# A nanobody against small ribosomal subunit protein bS6

The target is small ribosomal subunit protein bS6 from a Bacteroidota bacterium.

Target sequence: MPRLDPVNQYEVTQIWPPDLSPEEYKTYLEEFNTFLTQNGAEIVNQEVWGLRRLAYPIAKRESGYYVYTEFRSPASFLGQLRRYLQLRSYVLRELIVKLDKHAVEFNRRRQEKLRNQTPSQV

Starting nanobody, numbered sequentially rather than by an antibody scheme: EVKLVESGGGLVQPGGSLRLSCAASGSVSSIKVTGWYRQTPGKQRDLVADIDTDDYPKYGDSVKGRFTISRDNTKNTVYLQMNSLKPEDTAVYYCYGLDRFLGEYWGQGTQVTVSS

In silico complex, binder last:
């Protein structure tokens, strides 16, 4: 029963191609979520931001489909997560950030602000 | 708002060295990745190197072993040490930054020319 892998809170933001089908978006998101939960991660929050314009094209695409996921996991999981994302050709860009207590508080305030802003537009 | 300013470009002979600097100003605490892309006319920008806030670097295949990226957080500055330069390294080098939500910030570019 090793206690060498402390659990931390992370966020991962991904950009997927803008031209996938609605079914592909759903399937890829479900696969990603299953990968997390099957490997000891707990999803804390997930926001699909959808299509957004890129400041500079990625693979000749001027927009991307943004997916934001906040999760808890041991640090040892991150190598496996990076490999998972890098092996998926539809992941155009990804960034994993470890959250300290200030970032966790900022995220909670942001989530409350989004709920209070009535996010019917997204 | 984050502003990125590159410096250190110039003309150098093959086999020579240059050091590029990218200074960040404004809301710099939001930036999680800082790095360099380069561009030749008519082509898209290609990754040269970047570094995250844990000082973990990534390099493009064509520059591995020759270029080194580093960070000085006291100056909000990222450096690219370019050694063993080749004519193929001739390009405009753009500093770029990514915030935690993959928002992009770009500098205006600095010219590097490797020519005998």
């Amino acid at each position: 029963m090793p206690r060498l892998d402390p659990v931390n809170q992370y966020e991962v933001t991904q950009i997927w191609p803008p031209d996938l089908s609605p079914e592909e978006y759903k399937t890829y998101l479900e696969e990603f979520n299953t990968f997390l939960t099957q490997n000891g991660a707990e999803i804390v929050n997930q926001e699909v931001w959808g299509l957004r314009r890129l400041a500079y094209p990625i693979a000749k695409r001027e927009s991307g489909y943004y997916v934001y996921t906040e999760f808890r996991s041991p640090a040892s999981f991150l190598g496996q997560l990076r490999r998972y994302l890098q092996l998926r050709s539809y992941v155009l860009r990804e960034l994993i950030v470890k959250l300290d207590k200030h970032a966790v508080e900022f995220n909670r305030r942001r989530q409350e602000k989004l709920r209070n802003q009535t996010p019917s537009q997204v | 708002e984050v502003k990125l300013v590159e410096s250190g470009g110039g003309l150098v002979q093959p086999g020579g060295s240059l050091r590029l600097s990218c200074a960040a100003s404004g809301s710099v605490s939001s930036i999680k990745v800082t790095g360099w892309y380069r561009q030749t006319p008519g082509k898209q920008r290609d990754l040269v190197a970047d570094i995250d806030t844990d000082d973990y670097p990534k390099y493009g295949d064509s520059v591995k072993g020759r270029f080194t990226i580093s960070r000085d957080n006291t100056k909000n500055t990222v450096y690219l040490q370019m050694n063993s330069l080749k004519p193929e390294d001739t390009a405009v080098y753009y500093c770029y930054g990514l915030d935690r939500f993959l928002g992009e910030y770009w500098g205006q570019g600095t010219q590097v020319t490797v020519s005998s």

All structures and all changes in binding described here are computed predictions, and none has been confirmed by measurement.

## CDR3 and the target's strands

Round 1 makes the replacement F101I in the binder's CDR3, where Phe101 rests against the target's Trp49 and Tyr68. The variant's affinity probably sinks below that of the starting design, which remains the current lead. No reliable pose emerges. Isoleucine is hydrophobic too, but it may lack the broad, flat face that suits these aromatic partners.

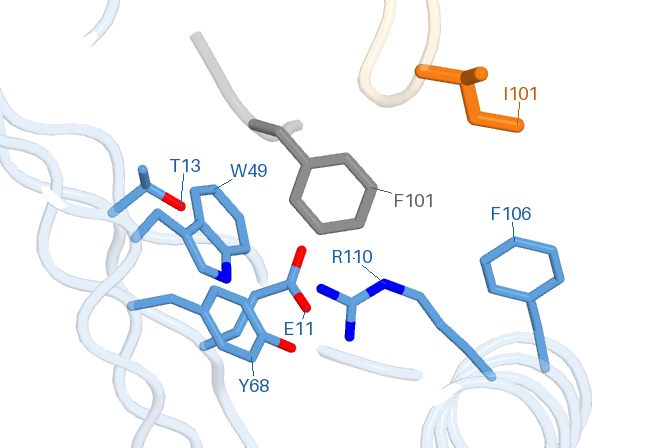
F101I laid onto the earlier pose near the target's Trp49 and Tyr68, with the old side chain gray, the new one orange and target residues blue. These views use one predicted model apiece and draw its polar contacts as dashes; the text follows the consensus of the predictions, so the two can differ.

Round 2 tries L102Y. The binder's Leu102 nestles among the target's Thr13, Gln14, Ile15, Arg93, Glu94 and Leu95. Relative to the current lead, L102Y probably binds worse. The model cannot place it with confidence, and tyrosine may be too large for so enclosed a site.

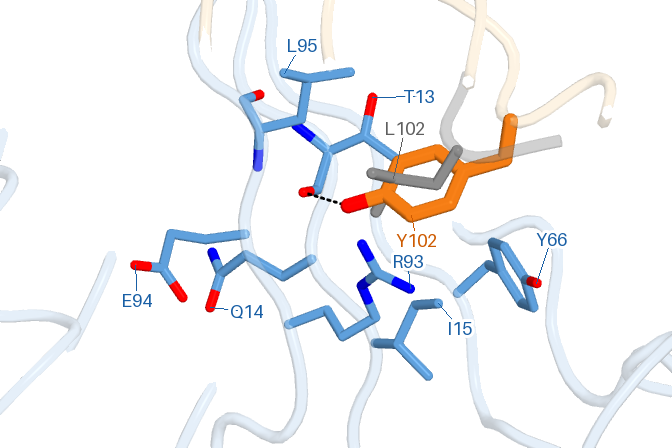
L102Y among target residues including Thr13, Ile15, Arg93 and Leu95.

Round 3 tests R100L. The binder's Arg100 forms a salt bridge with the target's Glu11 and a backbone hydrogen bond to its Thr13. In a word, the prediction is worse. The pose is uncertain, and the likely cost is the charge pairing, which leucine cannot supply.

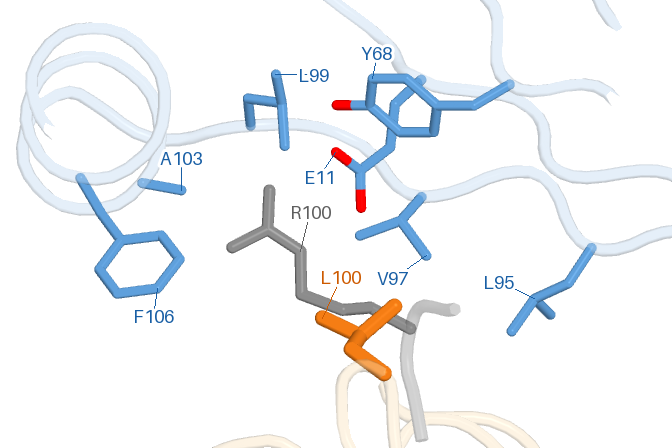
R100L laid onto the earlier pose near the target's Glu11, Tyr68 and Val97.

Round 4 returns to the enclosed Leu102 with L102T. Against the current lead, this variant loses on predicted affinity and has no dependable pose. Threonine is smaller and more polar than leucine, so together with the tyrosine result it suggests a site that selects for both size and nonpolar character.

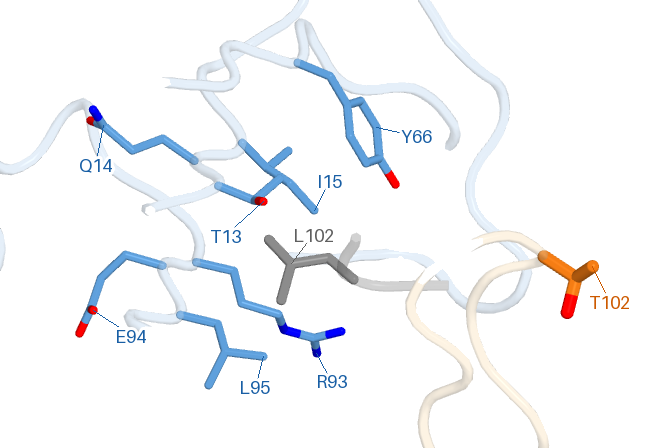
L102T laid onto the earlier pose near the target's Thr13, Ile15 and Leu95.

Round 5 makes R100H, again replacing the binder's partner for target Glu11. Compared with the current lead, it is predicted to reduce affinity, and its placement is unresolved. Histidine is shorter than arginine and mostly uncharged at neutral pH, which probably makes it a poor substitute in a salt bridge.

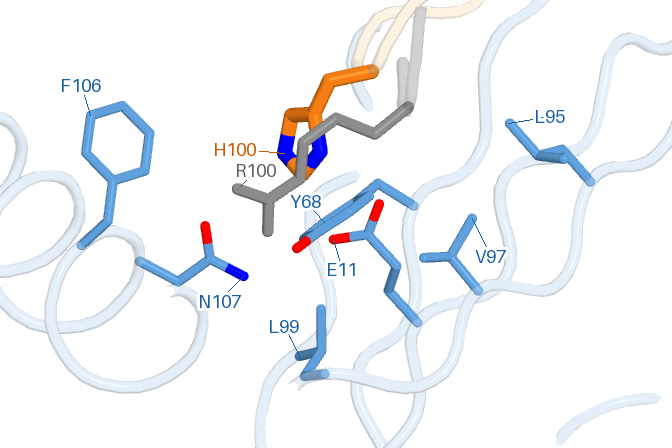
R100H near the target's Glu11, Tyr68 and Val97.

Round 6 combines F101V+L102F+E104D. Alongside the packing of Phe101 and Leu102, the binder's Glu104 touches target Ala55, hydrogen bonds to the backbone of target Tyr56 and pairs with target Arg93. The variant's affinity probably falls below the current lead's. No convincing pose is found, and although aspartate keeps the charge with less reach, the loss cannot be assigned to any one replacement.

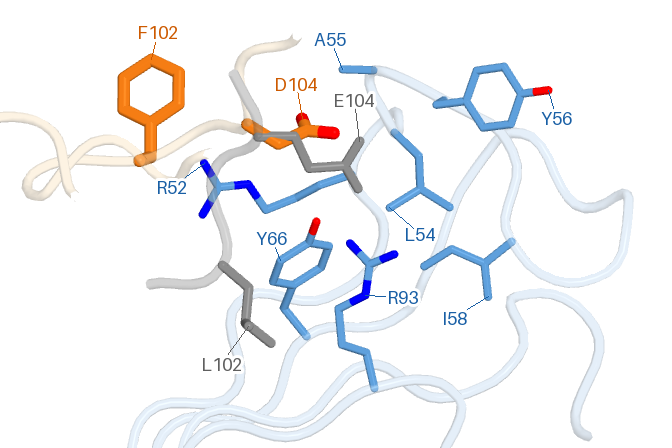
L102F and E104D laid onto the earlier pose near the target's Ala55, Tyr56 and Arg93.

## CDR1 and CDR2

Round 7 makes S30I+V33A in CDR1. The binder's Ser30 has no stable contact with the target, while Val33 lies against target Leu95. Relative to the current lead, the pair probably binds far better, and it becomes the new lead.

Ile30 makes no lasting contact either, and Ala33 only grazes Leu95. The gains lie elsewhere: the binder's Tyr37 hydrogen bonds to target Arg93, its Asp54 pairs with target Arg82, and its Lys58 hydrogen bonds to the backbone of target Glu94. Leu102 gives up its packing against Glu94. A smaller residue at 33 may let the nanobody settle more favorably, but the two replacements are not tested separately.

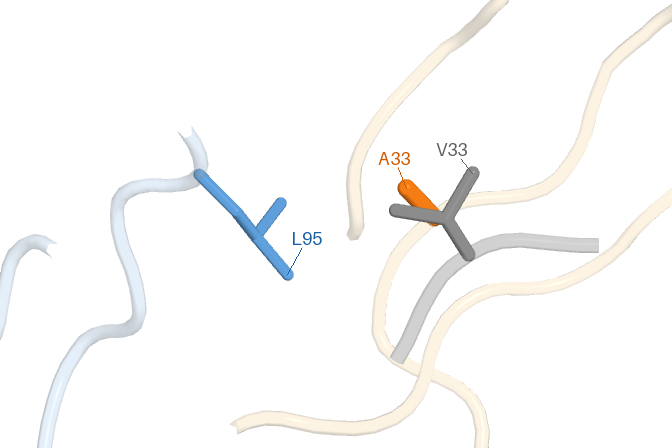
V33A beside the target's Leu95.

Round 8 tries Y56F+E104T. The binder's Tyr56, in CDR2, leans on target Arg82, and Glu104 contacts target Ala55 and forms a salt bridge with Arg93. The predicted outcome is far worse, with no trustworthy pose. The variant removes both a hydroxyl and a negative charge, and either could matter.

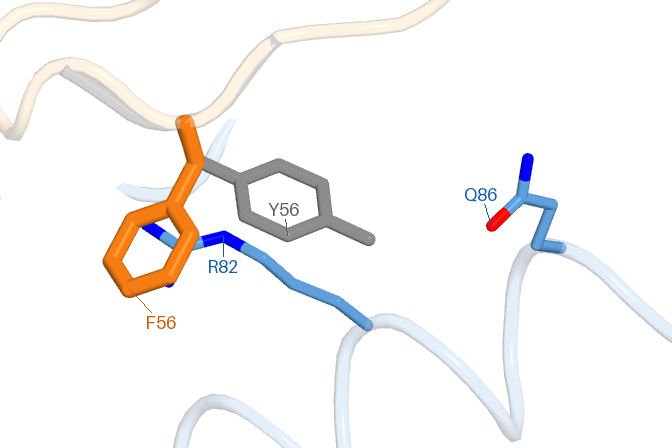
Y56F laid onto the earlier pose near the target's Arg82 and Gln86.

Round 9 tests K58H. The binder's Lys58 holds target Glu94 through a salt bridge and a hydrogen bond to its backbone. Against the current lead, the variant loses heavily on predicted affinity and cannot be positioned reliably. As at position 100, histidine probably lacks the reach and steady charge needed opposite a glutamate.

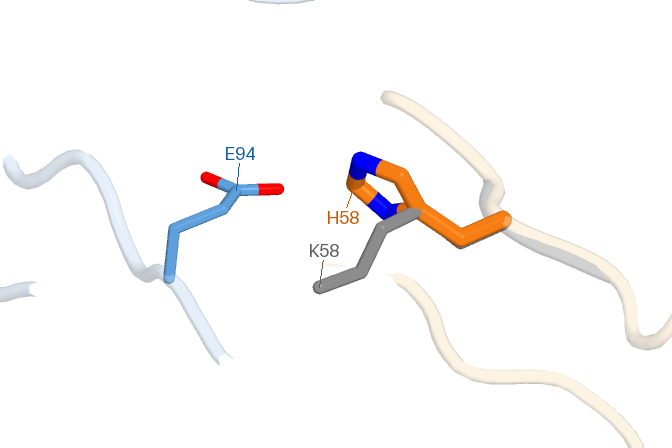
K58H laid onto the earlier pose beside the target's Glu94.

Round 10 makes P57I, replacing a CDR2 proline that has no persistent target contact. Compared with the current lead, it is predicted to enhance affinity, and it is carried forward. Ile57 also stays clear of the target, and neighboring Lys58 loses its hydrogen bond to the Glu94 backbone. The contacts do not explain the gain, though removing proline may relax the loop.

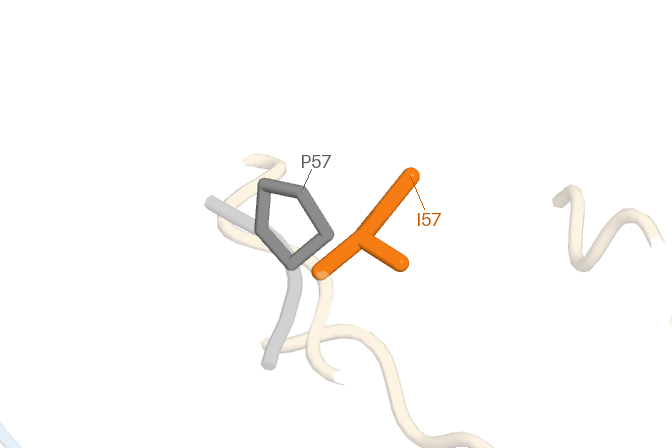
P57I, with no target residue close enough to be drawn.

## The loops around target Glu11, Arg82 and Leu95

Round 11 tries R100P. In the current lead, Arg100 packs and pairs with target Glu11, keeps its backbone hydrogen bond to Thr13 and also hydrogen bonds to Asn107. The variant's affinity probably sinks far below the lead's, and no clear pose remains. Proline offers no charge and restricts the backbone, and both features are likely to be unwelcome here.

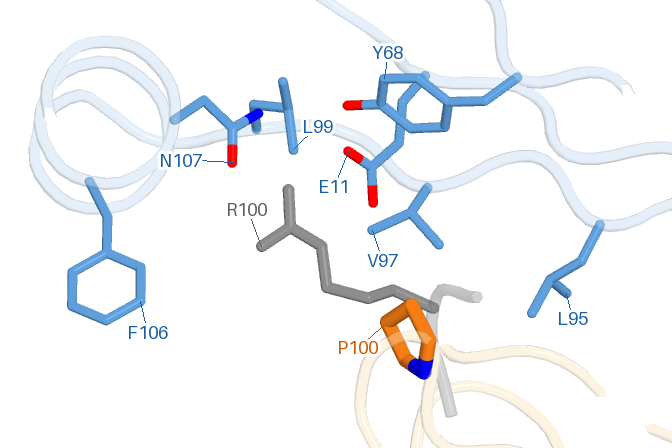
R100P laid onto the earlier pose near the target's Glu11 and Asn107.

Round 12 combines D52F+L98K+D99E. The binder's Asp52 forms a salt bridge with target Arg82, Leu98 rests on target Arg93, and Asp99 just brushes target Leu95. Relative to the current lead, the combination probably binds much worse.

Phe52 now packs against Arg82 and Leu95, Lys98 lies on Leu95, and Glu99 remains marginal. Further packing appears elsewhere, but the binder loses the hydrogen bonds from Tyr37 to Arg93 and from Gln44 to the target's Lys60 backbone, as well as the salt bridge from Lys58 to Glu94. Added packing seems a poor exchange for these polar links, though no single replacement can be blamed.

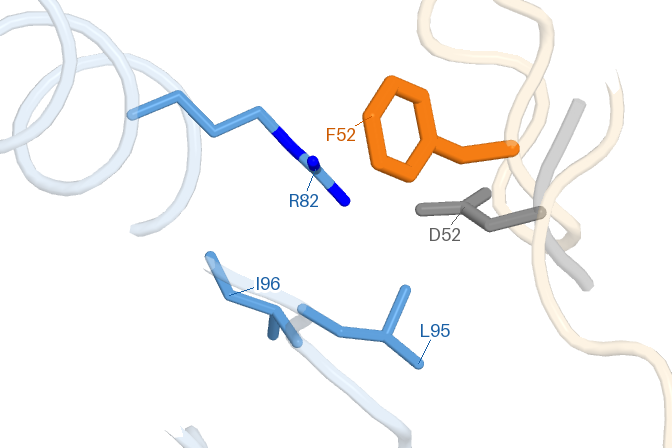
D52F near the target's Arg82, Leu95 and Ile96.

Round 13 makes A33L+Y96V+R100K. The binder's Ala33 is in slight contact with target Leu95, Tyr96 has no regular target partner, and Arg100 engages Glu11, Thr13 and Asn107. In short, the prediction is far worse.

Leu33 packs on Leu95 and Val96 stays out of contact. Lys100 keeps the links to Glu11 and Thr13 but not the hydrogen bond to Asn107, and Glu104 lets go of target Ala55 and Tyr56. Keeping the charge at 100 does not rescue this combination, where bulk at 33 or the lost ring at 96 could also be responsible.

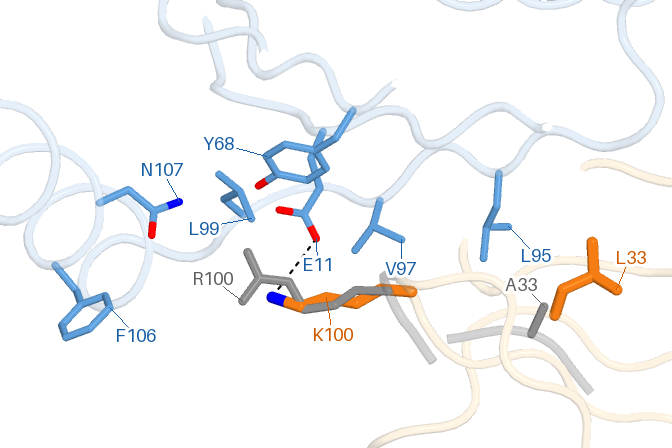
R100K and A33L near the target's Glu11, Leu95 and Asn107.

Round 14 tests Y56T. The binder's Tyr56 lies against target Arg82 and, in this lead, hydrogen bonds to Gln86. Against the current lead, the variant loses by a wide margin on predicted affinity. Thr56 makes no sustained contact and the pose shifts, breaking hydrogen bonds from the framework's Tyr37, Gln39 and Gln44. Threonine keeps a hydroxyl but probably cannot carry it far enough to reach the target's helix.

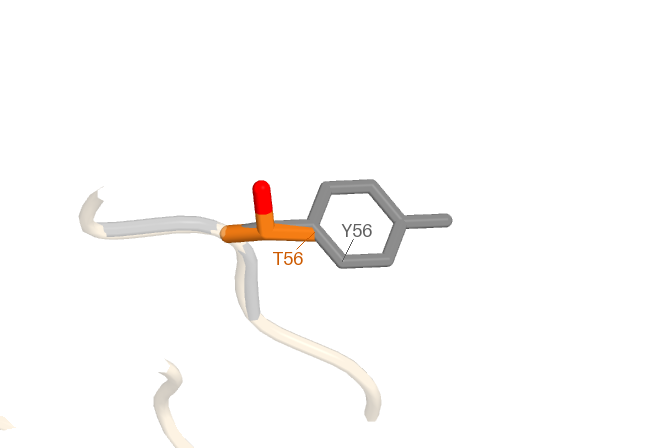
Y56T with the old binder laid onto the new pose and no target residue close enough to be drawn.

## The CDR3 tip and its flanks

Round 15 makes L102E, where the binder's leucine is surrounded by target Thr13, Gln14, Ile15, Arg93 and Leu95. Compared with the current lead, it is predicted to reduce affinity sharply. The nanobody adopts a different pose, with Glu102 against target Tyr56 and its backbone hydrogen bonded to that of target Ala55. Burying a carboxylate in the leucine's site is probably too costly.

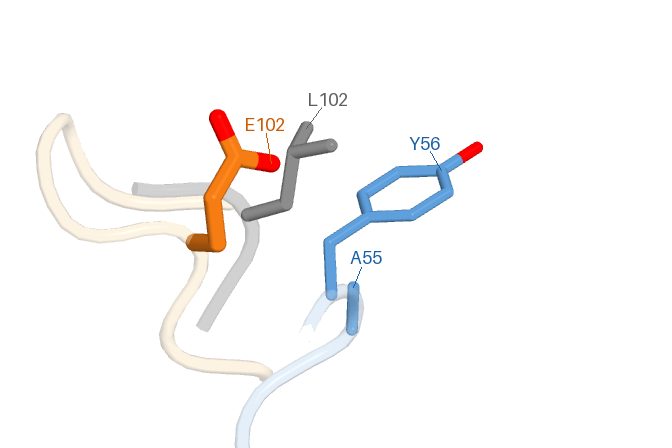
L102E near the target's Ala55 and Tyr56, with the old binder laid onto the new pose.

Round 16 combines D55G+L98A+G103E. The binder's Asp55 and Gly103 have no consistent target contacts, while Leu98 packs against target Arg93. The variant's affinity probably rises above the current lead's, and all three replacements are kept.

Gly55 and Ala98 make no stable contacts, but Glu103 forms a salt bridge with target Arg52. Ala33 now packs on Leu95 and Gln44 hydrogen bonds to the target's Ala59 backbone, while Glu104 releases target Ala55 and Tyr56. The new charge pair may help, but its contribution is not isolated.

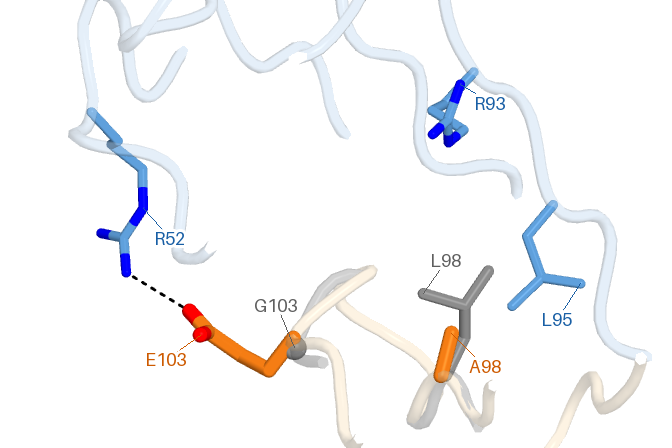
L98A and G103E near the target's Arg52, Arg93 and Leu95.

Round 17 tries K32V+L102S. The binder's Lys32 rests on target Val97, and Leu102 occupies its site between Ile15 and Leu95. Relative to the current lead, the pair probably binds far worse, and the pose is left undetermined. Serine would be expected to underfill the site, as threonine may in round 4, but K32V could contribute too.

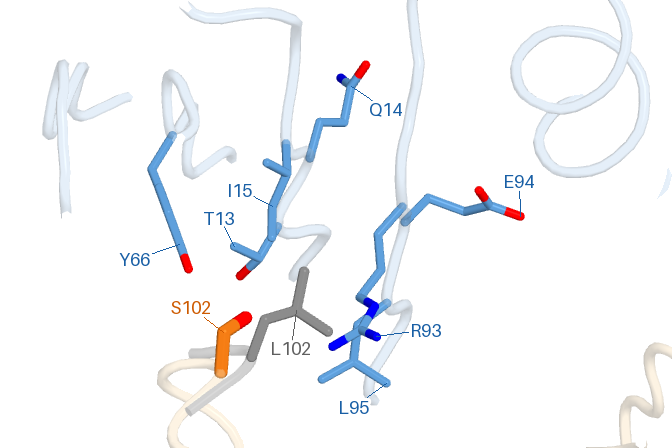
L102S among the target's Thr13, Ile15, Arg93 and Leu95.

Round 18 makes D99S at a binder position that only skims target Leu95. The predicted verdict is better, and this variant becomes the current lead. Ser99 is just as peripheral, and Glu103 loses its salt bridge with target Arg52, so that pair appears dispensable. The contacts offer no explanation for the gain, although shedding an unpaired charge near a hydrophobic surface could help.

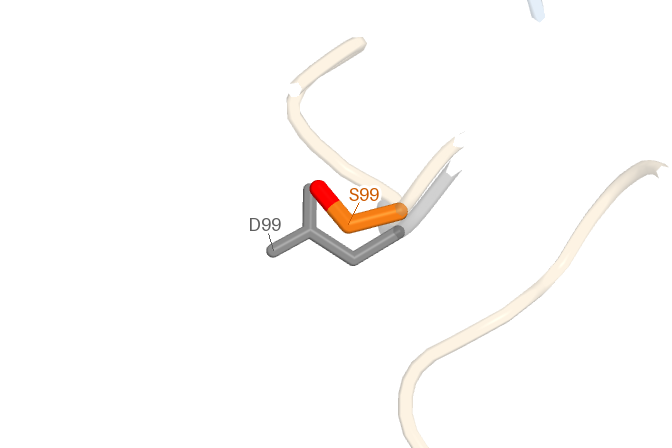
D99S, with no target residue close enough to be drawn.

Round 19 combines S99W+R100N+F101Q. The binder's Ser99 lightly touches target Leu95, Arg100 engages Glu11 and Thr13, and Phe101 sits against Trp49 and Tyr68. Against the current lead, the variant loses badly on predicted affinity and yields no credible pose. Losing both the charge and the ring fits earlier results, though the bulky Trp99 may share the blame.

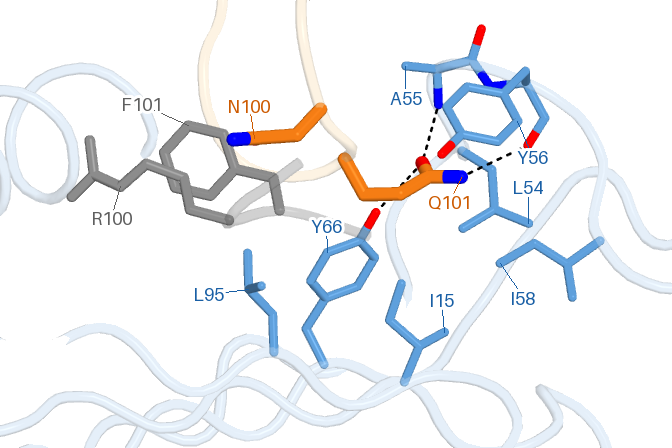
F101Q and R100N near target residues including Ile15, Tyr56, Tyr66 and Leu95.

## What this target wants from a binder

The best design is the one from round 18, carrying S30I+V33A+D55G+P57I+L98A+D99S+G103E. It is predicted to bind far better than the starting nanobody, with a confidently modelled interface.

Final sequence: EVKLVESGGGLVQPGGSLRLSCAASGSVSIIKATGWYRQTPGKQRDLVADIDTDGYIKYGDSVKGRFTISRDNTKNTVYLQMNSLKPEDTAVYYCYGASRFLEEYWGQGTQVTVSS

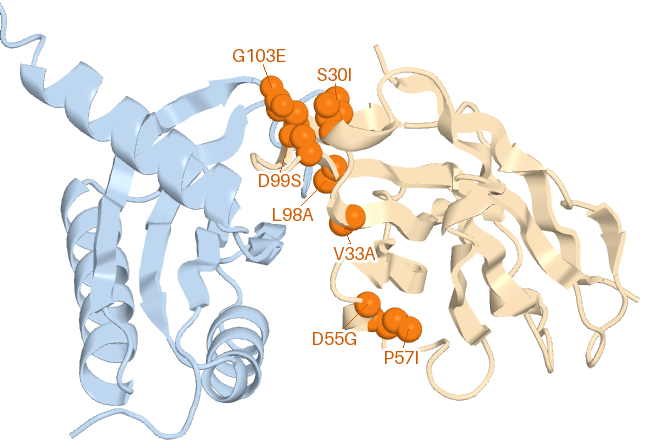
The final complex, with the target pale blue, the binder pale orange and the side chains that differ from the start shown as orange spheres.

The predictions favor an intact CDR3 tip: Arg100 for a long, positive reach to target Glu11, Phe101 for an aromatic face against Trp49 and Tyr68, and Leu102 for a medium-sized nonpolar fit between Ile15 and Leu95. Every variant that alters one of these has lower predicted affinity.

Around that core, the models favor complementary charges, with the binder's Asp52 opposite target Arg82, Lys58 opposite Glu94 and Glu104 opposite Arg93. Only Lys58 is tested alone. The binder's Tyr56 appears to need its length to reach Arg82 and Gln86. The framework also takes part, with Tyr37 on target Arg93, Gln44 on the target's Ala59 backbone, and Gln39, Arg45 and Trp106 on the target's own Tyr56.

The predicted gains come from the margins, with isoleucine at 57, serine at 99 and, within combinations, alanine at 33 and 98. The predictions argue against histidine in place of the basic residues, against larger, smaller or charged side chains at 102, and against trading polar links for extra packing.